Tuning a minibinder against a bacterial cupin

The target was a bacterial cupin type-2 domain-containing protein, and the binder was a 93-residue minibinder.

Target sequence: MSWSLIWSTPRDVNIEQTLTDAEPVTEETTVFPAPGETRFLTLTIPPDTWAERAGFNPEAAGTEIAEQMPDMADSFSTYGSPLHRSDSIDYAIVLDGEATLVLEDDVRVTLRQHDVVVQAGTVHGWVNAGERPATIAFVLTGAERKNH

Starting binder: SEVVADGITVSTNEDTGNITIIIDSDVFTEEGQEITIKSPAGVTVTVVAEKFDEDGNILRTSAKADDEDYIPRQIFVIHSDGTQEDIFILEKI

Predicted starting complex, target first:
């Protein structure tokens, strides 16, 4: 699994901020946004069967997730990998390949190239049950979760 | 998980109590149509076809449980062929 964080916006962004010397994405930029922040990224998910192939390093993959998405590890402990939840509204589009949206109780939705999803703060996960890599573009908008 | 009608699937997470409902948009044929779903947890959910466009395609649905302890969340899936799946997560508080 690999990702590319393309852009990040703070809570109080204006158009002119794209013209500053400050980089919008640094090594300290988290993948999941705080309320009012945005993230734009791509995610490439290899087929599930590729974890059994020579050259896969599960320790290196787990270390990268823990370093770049620390809240993901806590979410996996709560809901069971690959399930997670974040306080965001997520837009997703499948750019290439086929991906599977996994929900609680192993409910699954198959997504093909150019399919789009709006997901509002639910427990979910992304897997690839197909034969080749899938690439998904995401826009994440940090949002408040009410305690009702 | 359980298929409760053609195009409708319901499941319950026993650990959280949350209810997942998946509805293929083609189960609705007219604006204002309601579908009542009785979940395994005994909660009744009403799903409504709120609006269609001028071409007869569904634009918006809603879901409401008869128990105020369930908060609806939504996932929209829109396939490139124009078909939709409306997914409602009823979160138990």
């Amino acid at each position: 699994m690999s990702w590319s964080l393309i852009w990040s916006t703070p809570r109080d962004v204006n158009i002119e901020q794209t013209l500053t010397d400050a980089e919008p994405v640094t090594e300290e930029t988290t993948v999941f946004p705080a309320p009012g922040e945005t993230r734009f990224l791509t995610l490439t998910i290899p087929p599930d069967t590729w974890a059994e192939r020579a050259g896969f390093n599960p320790e290196a993959a787990g270390t990268e997730i823990a370093e770049q998405m620390p809240d993901m590890a806590d979410s996996f402990s709560t809901y069971g990998s690959p399930l997670h939840r974040s306080d965001s509204i997520d837009y997703a589009i499948v750019l290439d390949g086929e991906a599977t949206l996994v929900l609680e109780d192993d409910v699954r939705v198959t997504l093909r190239q150019h399919d789009v999803v709006v997901q509002a703060g639910t427990v979910h996960g992304w897997v690839n049950a197909g034969e080749r890599p899938a690439t998904i573009a995401f826009v994440l908008t940090g949002a408040e979760r009410k305690n009702h | 998980s359980e298929v409760v009608a053609d195009g409708i699937t319901v499941s319950t997470n026993e650990d959280t109590g949350n209810i997942t409902i998946i509805i293929d948009s083609d189960v609705f044929t007219e604006e204002g149509q309601e579908i009542t779903i009785k979940s395994p947890a005994g909660v009744t959910v009403t799903v409504v076809a709120e609006k269609f466009d001028e071409d007869g395609n569904i634009l918006r649905t809603s879901a409401k449980a008869d128990d105020e302890d369930y908060i609806p969340r939504q996932i929209f899936v829109i396939h490139s062929d124009g078909t939709q799946e409306d997914i409602f997560i009823l979160e138990k508080i």

The site centered on an exposed target strand containing Val116, Val117 and Val118, with Leu103, Val107 and Val109 adding hydrophobic surface nearby. Charged target residues, including Glu104, Asp105, Asp115 and Arg145, lay around it. All structures and binding effects here came from computer models, not measurements.

In the starting model, binder Phe76 and Ile78 formed backbone hydrogen bonds with target Val118 and Val116. Binder Asn13, Thr16 and Asn18 hydrogen-bonded to target Glu104, while binder Glu91 made a salt bridge with target Arg145. Each candidate carried mutations in the binder and was compared with the working design, the best one so far.

The first candidate combined Thr12 to Lys with Glu85 to Trp, and predicted binding was reduced. Lysine only grazed target Asp105, as threonine had, while tryptophan gave up the glutamate's faint contact with target Val109. Binder Val77 gained packing on target Leu111, but binder Asn13 lost its hydrogen bond to target Glu104.

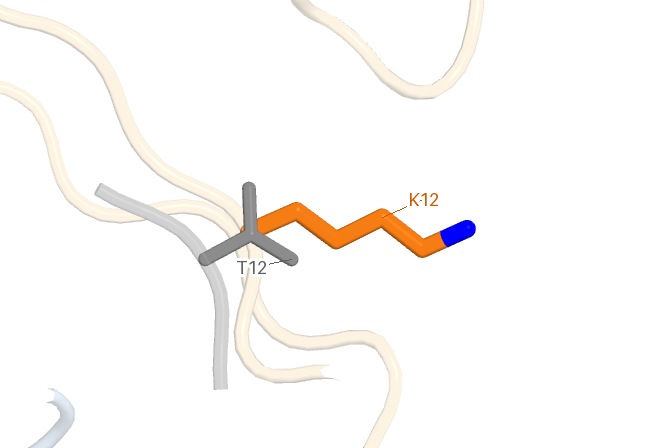
Thr12 to Lys, with the old side chain gray and the new one orange; target residues, blue in close-ups, are too distant to appear. The close-ups each come from a single predicted structure, whose polar contacts are dashed; the text counts only contacts that most of the models share.

Asn13 to Lys with Ile75 to Thr greatly reduced predicted binding. No reliable pose emerged. Asn13 had hydrogen-bonded to target Glu104, and Ile75, on the pairing strand, had rested against target Leu103, Gln119 and Thr122. A small, polar threonine may have filled that spot poorly, though either mutation could be responsible.

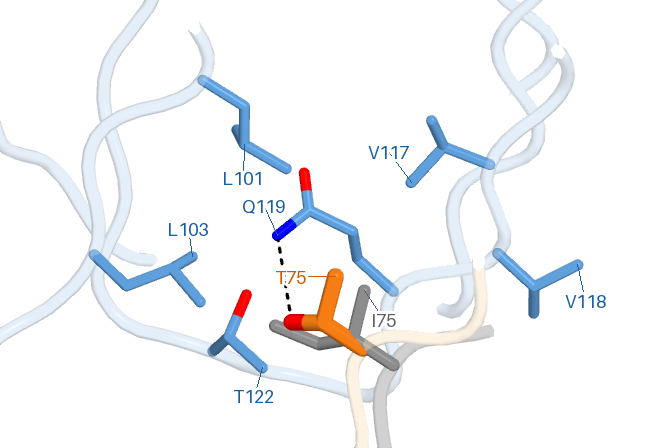
Ile75 to Thr, with target Leu103, Val117, Gln119 and Thr122.

With Ile71 to Val and Glu91 to Leu, predicted binding was reduced. Valine picked up a contact with target Asn147, but uncharged leucine could not keep the salt bridge to target Arg145. Binder Asn13 and Asn18 also let go of target Glu104, with Asn13 turning to Asp105.

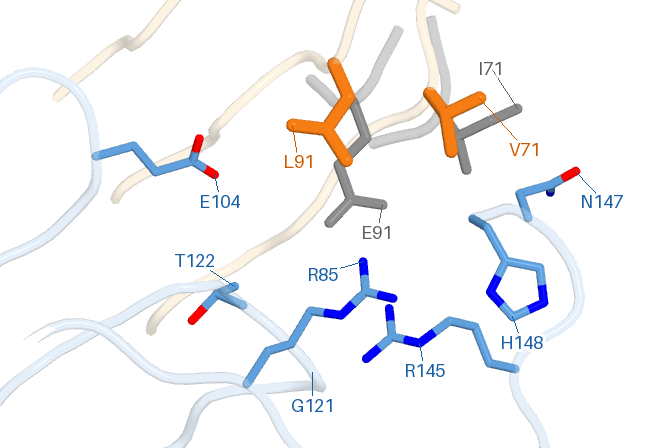
Glu91 to Leu and Ile71 to Val, with target Arg85, Arg145 and Asn147.

Asn13 to Arg plus Asp81 to Arg reduced predicted binding. Arg13 traded the hydrogen bond to target Glu104 for a salt bridge with Asp105, while position 81, previously out of contact, placed a positive charge near target Arg112. The binder shifted and lost packing on target Val117 and Thr122, which may have outweighed the new bridge.

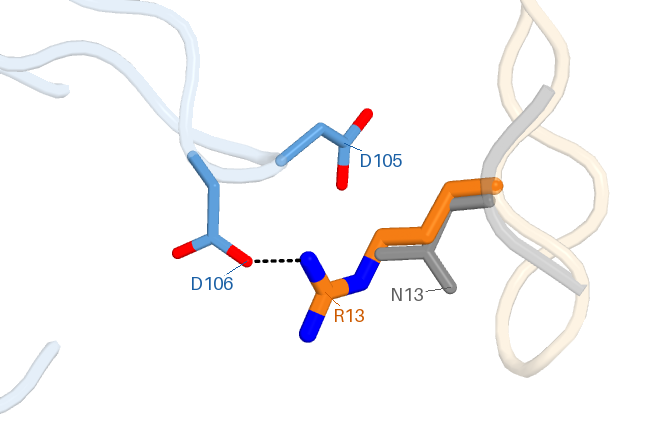
Asn13 to Arg, with target Asp105 and Asp106.

Next came Ile71 to Leu and Gln74 to Arg, which reduced predicted binding. Position 71 stayed out of contact. Gln74 had brushed target residues 118 to 120, whereas arginine formed a salt bridge with target Asp115 and a backbone bond with Val116. That suggested the strands had slipped out of their original alignment, and binder Asn13 lost its bond to target Glu104.

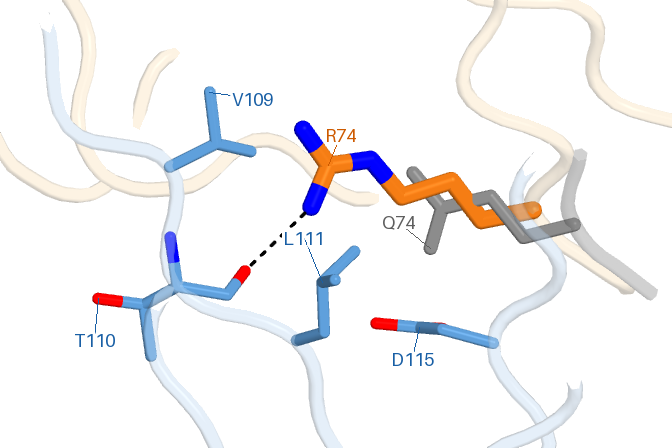
Gln74 to Arg, with target Val109, Thr110, Leu111 and Asp115.

When Gln74 to Arg was paired with Ser80 to Pro, predicted binding was sharply reduced. The model could not place the binder with confidence. Ser80 had sat against target His114 and hydrogen-bonded to Asp115 through its backbone. Proline lacks a backbone NH and might have disrupted that bond, although the arginine was also suspect.

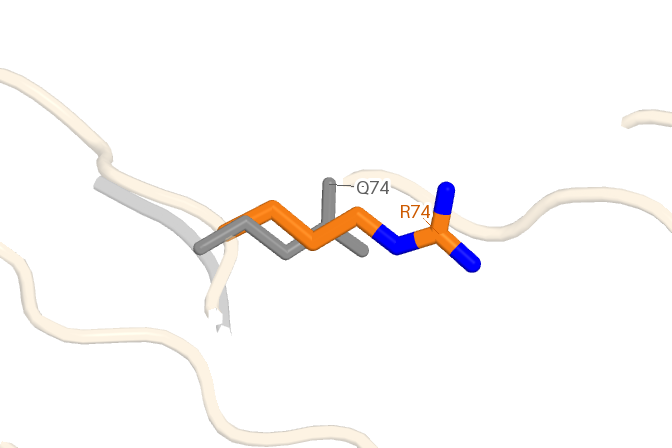
Gln74 to Arg, with no target residue near enough to draw.

Arg73 to Lys and Ile78 to Met left predicted binding essentially unchanged. Lysine, like arginine, lay against target Thr122 with its positive charge near Arg145. Methionine kept both the backbone bond and the packing at target Val116, so the chemistry hardly differed.

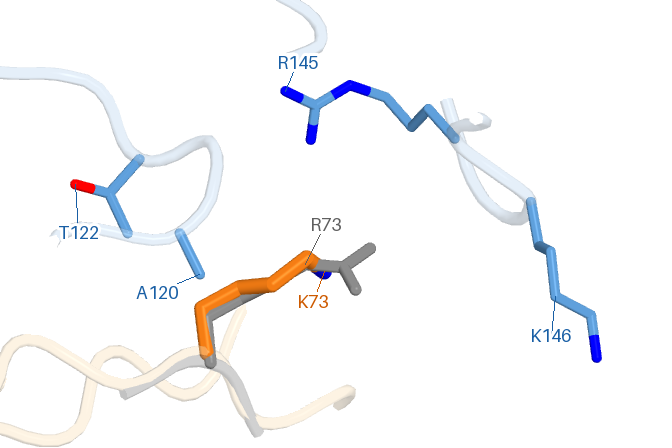
Arg73 to Lys, with target Thr122 and Arg145.

For Ile21 to Val with Ile78 to Phe, predicted binding was about the same. Position 21 made no lasting target contact in either form. Phenylalanine preserved isoleucine's interactions with target Val116, suggesting room for a larger side chain but little reward for it.

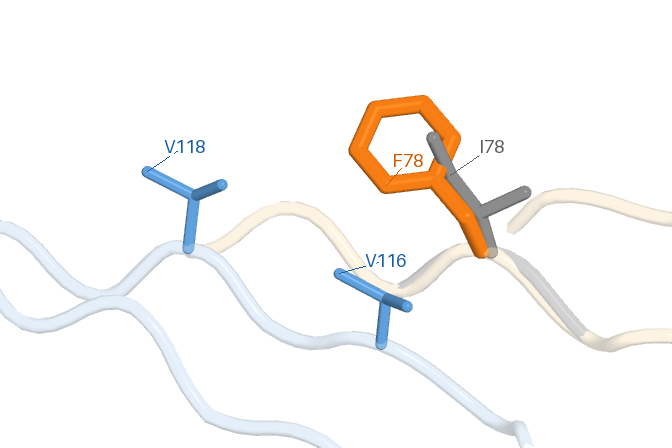
Ile78 to Phe, with target Val116 and Val118.

Ser11 to Arg together with Ile89 to Ser reduced predicted binding by a wide margin. No dependable pose was found. Ser11 had nestled against target Asp105, and Ile89 against Thr122. Arginine may have been too bulky despite its complementary charge, or serine too small to replace isoleucine.

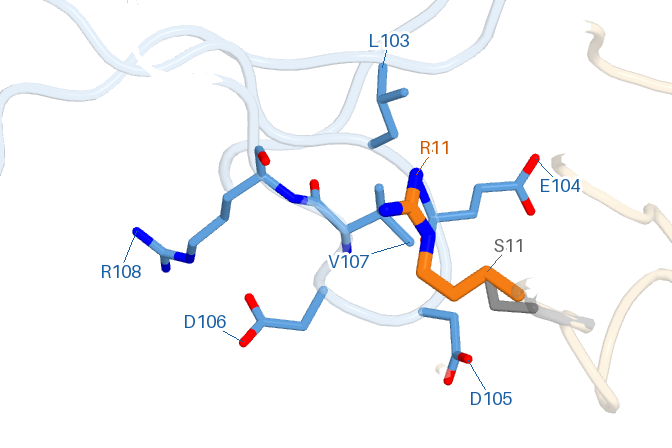
Ser11 to Arg, with target Glu104, Asp105, Asp106 and Val107.

The pairing of Ser11 to Glu and Leu59 to Val strongly reduced predicted binding. The binder adopted a different pose, in which Glu11 had left target Asp105 and the previously uninvolved position 59 made a backbone bond with target Thr110. Repulsion between the acids was plausible, but both replacements for Ser11 also added bulk.

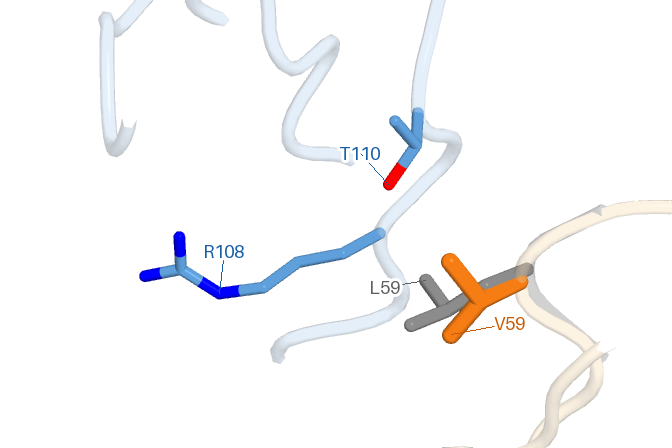
Leu59 to Val, with target Arg108 and Thr110.

After Ser80 to Gly and Ile89 to Leu, predicted binding was much reduced. Glycine left target His114 and Asp115 and merely skimmed Ala120 and Thr122, while leucine lost isoleucine's hold on Thr122. Contacts with target Glu104, Val107 and Val117 also fell away. Glycine's flexibility or leucine's different branching may have unsettled the fit.

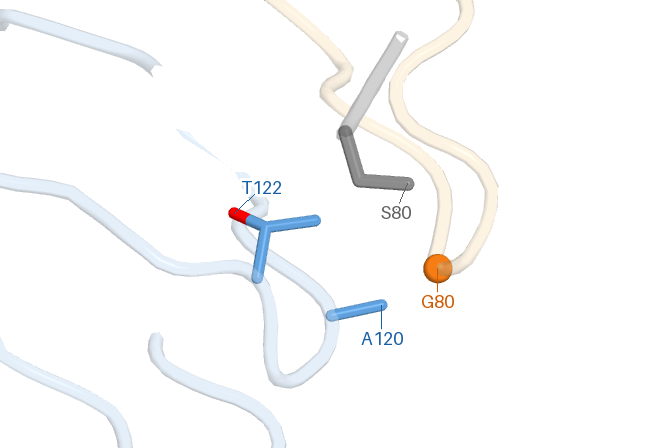
Ser80 to Gly, with target Ala120 and Thr122.

Ile78 to Met with Ile87 to Leu made little difference to predicted binding. Methionine kept the backbone bond to target Val116, this time without the packing. Leucine at 87 moved from target Leu103 to Val109, apparently exchanging one hydrophobic contact for a comparable one.

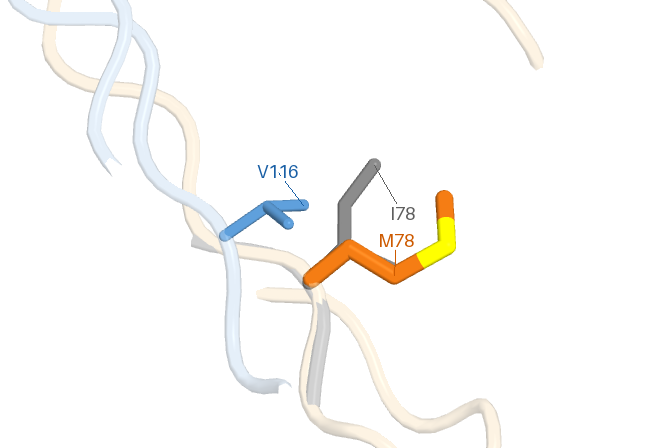
Ile78 to Met, with target Val116.

Ile71 to Thr and Glu91 to Asp reduced predicted binding. Threonine gained a hydrogen bond to target Asn147, but aspartate lost the bridge to target Arg145, and binder Asn13 and Asn18 again released target Glu104. Since aspartate is a shorter acid, position 91 seemed to need reach as well as charge.

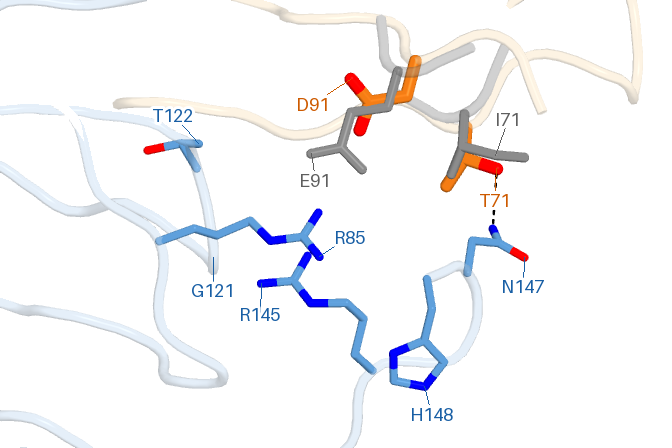
Glu91 to Asp and Ile71 to Thr, with target Arg85, Arg145 and Asn147.

With His79 to Asn and Ile93 to Lys, the outcome was reduced predicted binding. Asparagine still touched target Asp115 but lacked histidine's hydrogen bond, perhaps because it was shorter. The binder's terminal residue exchanged a glancing contact with target His148 for one with Asn147, and binder Asn13 switched from target Glu104 to Asp105.

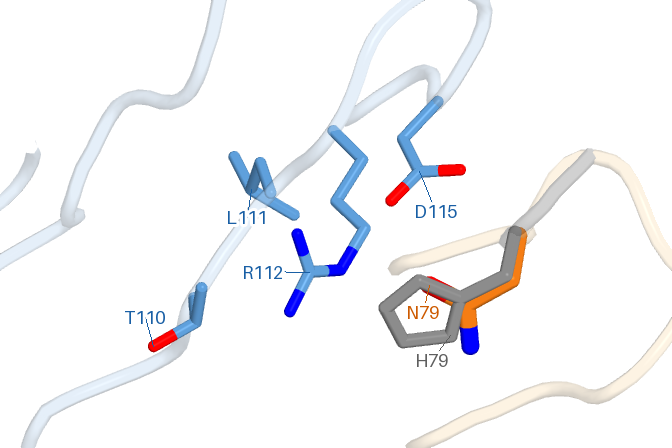
His79 to Asn, with target Arg112 and Asp115.

Gln74 to Leu combined with Ile78 to Glu improved predicted binding. Where glutamine had made only faint contacts, Leu74 formed a backbone hydrogen bond with target Ala120, extending the strand pairing. Glu78 lost the packing on target Val116 but kept the backbone bond. The longer pairing may explain the gain, though neither mutation was tried alone. Both entered the working design.

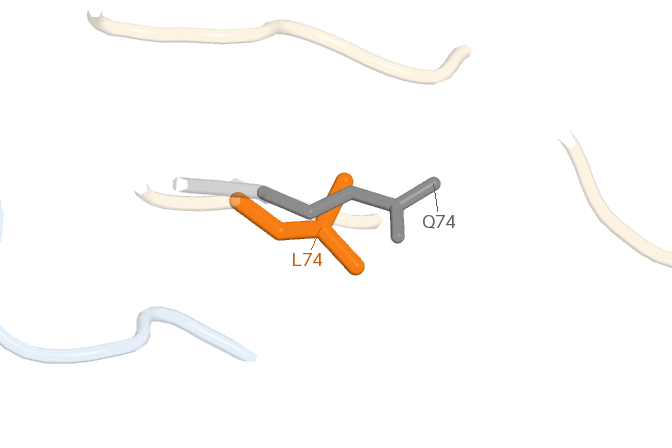
Gln74 to Leu, with no target residue near enough to draw.

On that background, Ser25 to Pro and Glu78 to Ala greatly improved predicted binding. Position 25 stayed clear of the target, and alanine retained the backbone bond to target Val116. Binder Glu85 settled against target Val109, while some packing on target Val107 and Thr122 disappeared. These contacts did not explain so large a gain. Proline may have stiffened its loop, or alanine removed an awkward charge beside a hydrophobic residue. Both were carried forward.

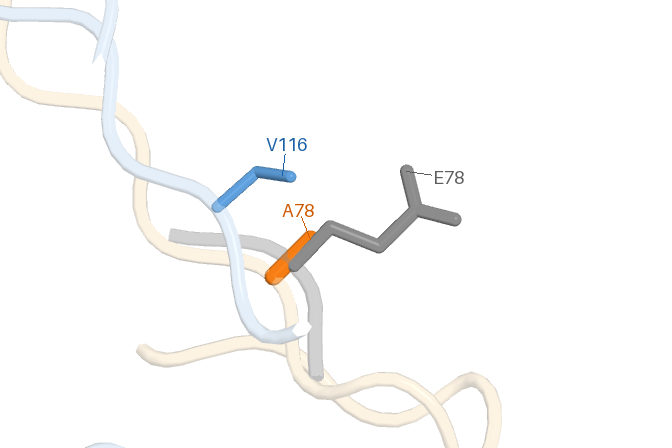
Glu78 to Ala, with target Val116.

Ser80 to Gly with Glu85 to Ile greatly reduced predicted binding. Glycine kept the backbone bond to target Asp115 but lost His114, and isoleucine, although hydrophobic, lost the contact with target Val109. Packing on target Thr122 returned, but packing on target Tyr79, Glu104 and Asp105 was lost. The working design stayed as it was.

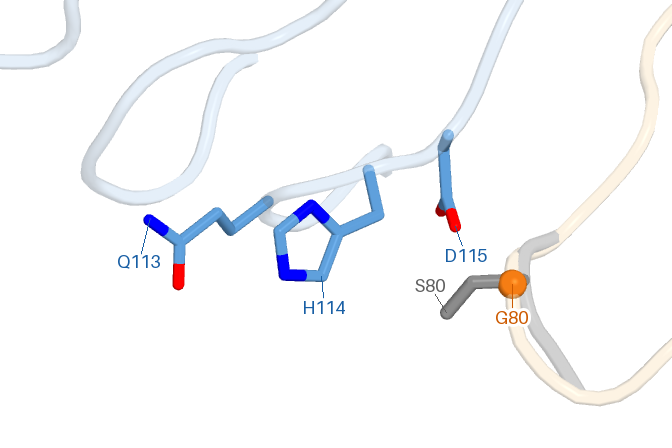
Ser80 to Gly, with target Gln113, His114 and Asp115.

The best design overall carried Ser25 to Pro, Gln74 to Leu and Ile78 to Ala. Its interface was modelled with confidence, and its predicted binding was greatly improved over the start.

Final binder: SEVVADGITVSTNEDTGNITIIIDPDVFTEEGQEITIKSPAGVTVTVVAEKFDEDGNILRTSAKADDEDYIPRLIFVAHSDGTQEDIFILEKI

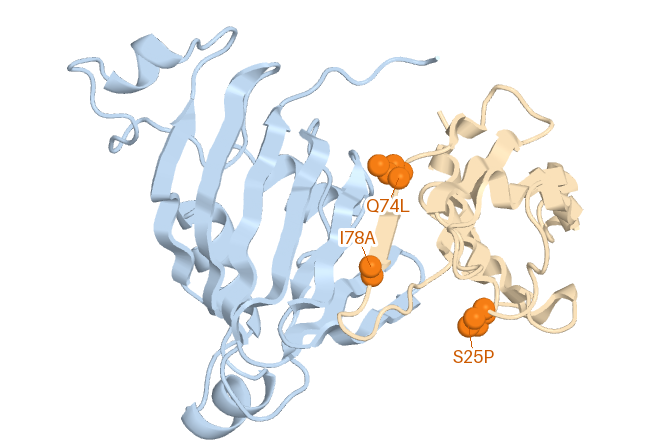
The final complex, with the target pale blue, the binder pale orange and the mutated side chains as orange spheres.

Against this target, the predictions favored backbone pairing from binder positions 74, 76 and 78 to target Ala120, Val118 and Val116. Leucine suited 74, and alanine sufficed at 78, where bulk offered no evident advantage. Hydrophobic binder residues Ile22, Ile75, Phe76, Val77, Ile87 and Ile89 covered the surface around that pairing.

At the edges, the predictions favored neutral hydrogen-bonding residues, binder Asn13, Thr16 and Asn18, around target Glu104, and a small Ser11 beside target Asp105. They also favored binder His79 and Ser80 at target Asp115 and His114, binder Glu85 against target Val109, and a full-length glutamate at 91 reaching target Arg85 and Arg145. Since mutations came in pairs, the warnings are tentative, but the models argued against long charged residues at binder positions 11 and 13, arginine at 74, glycine or proline at 80, and replacing the isoleucines at 75 and 89.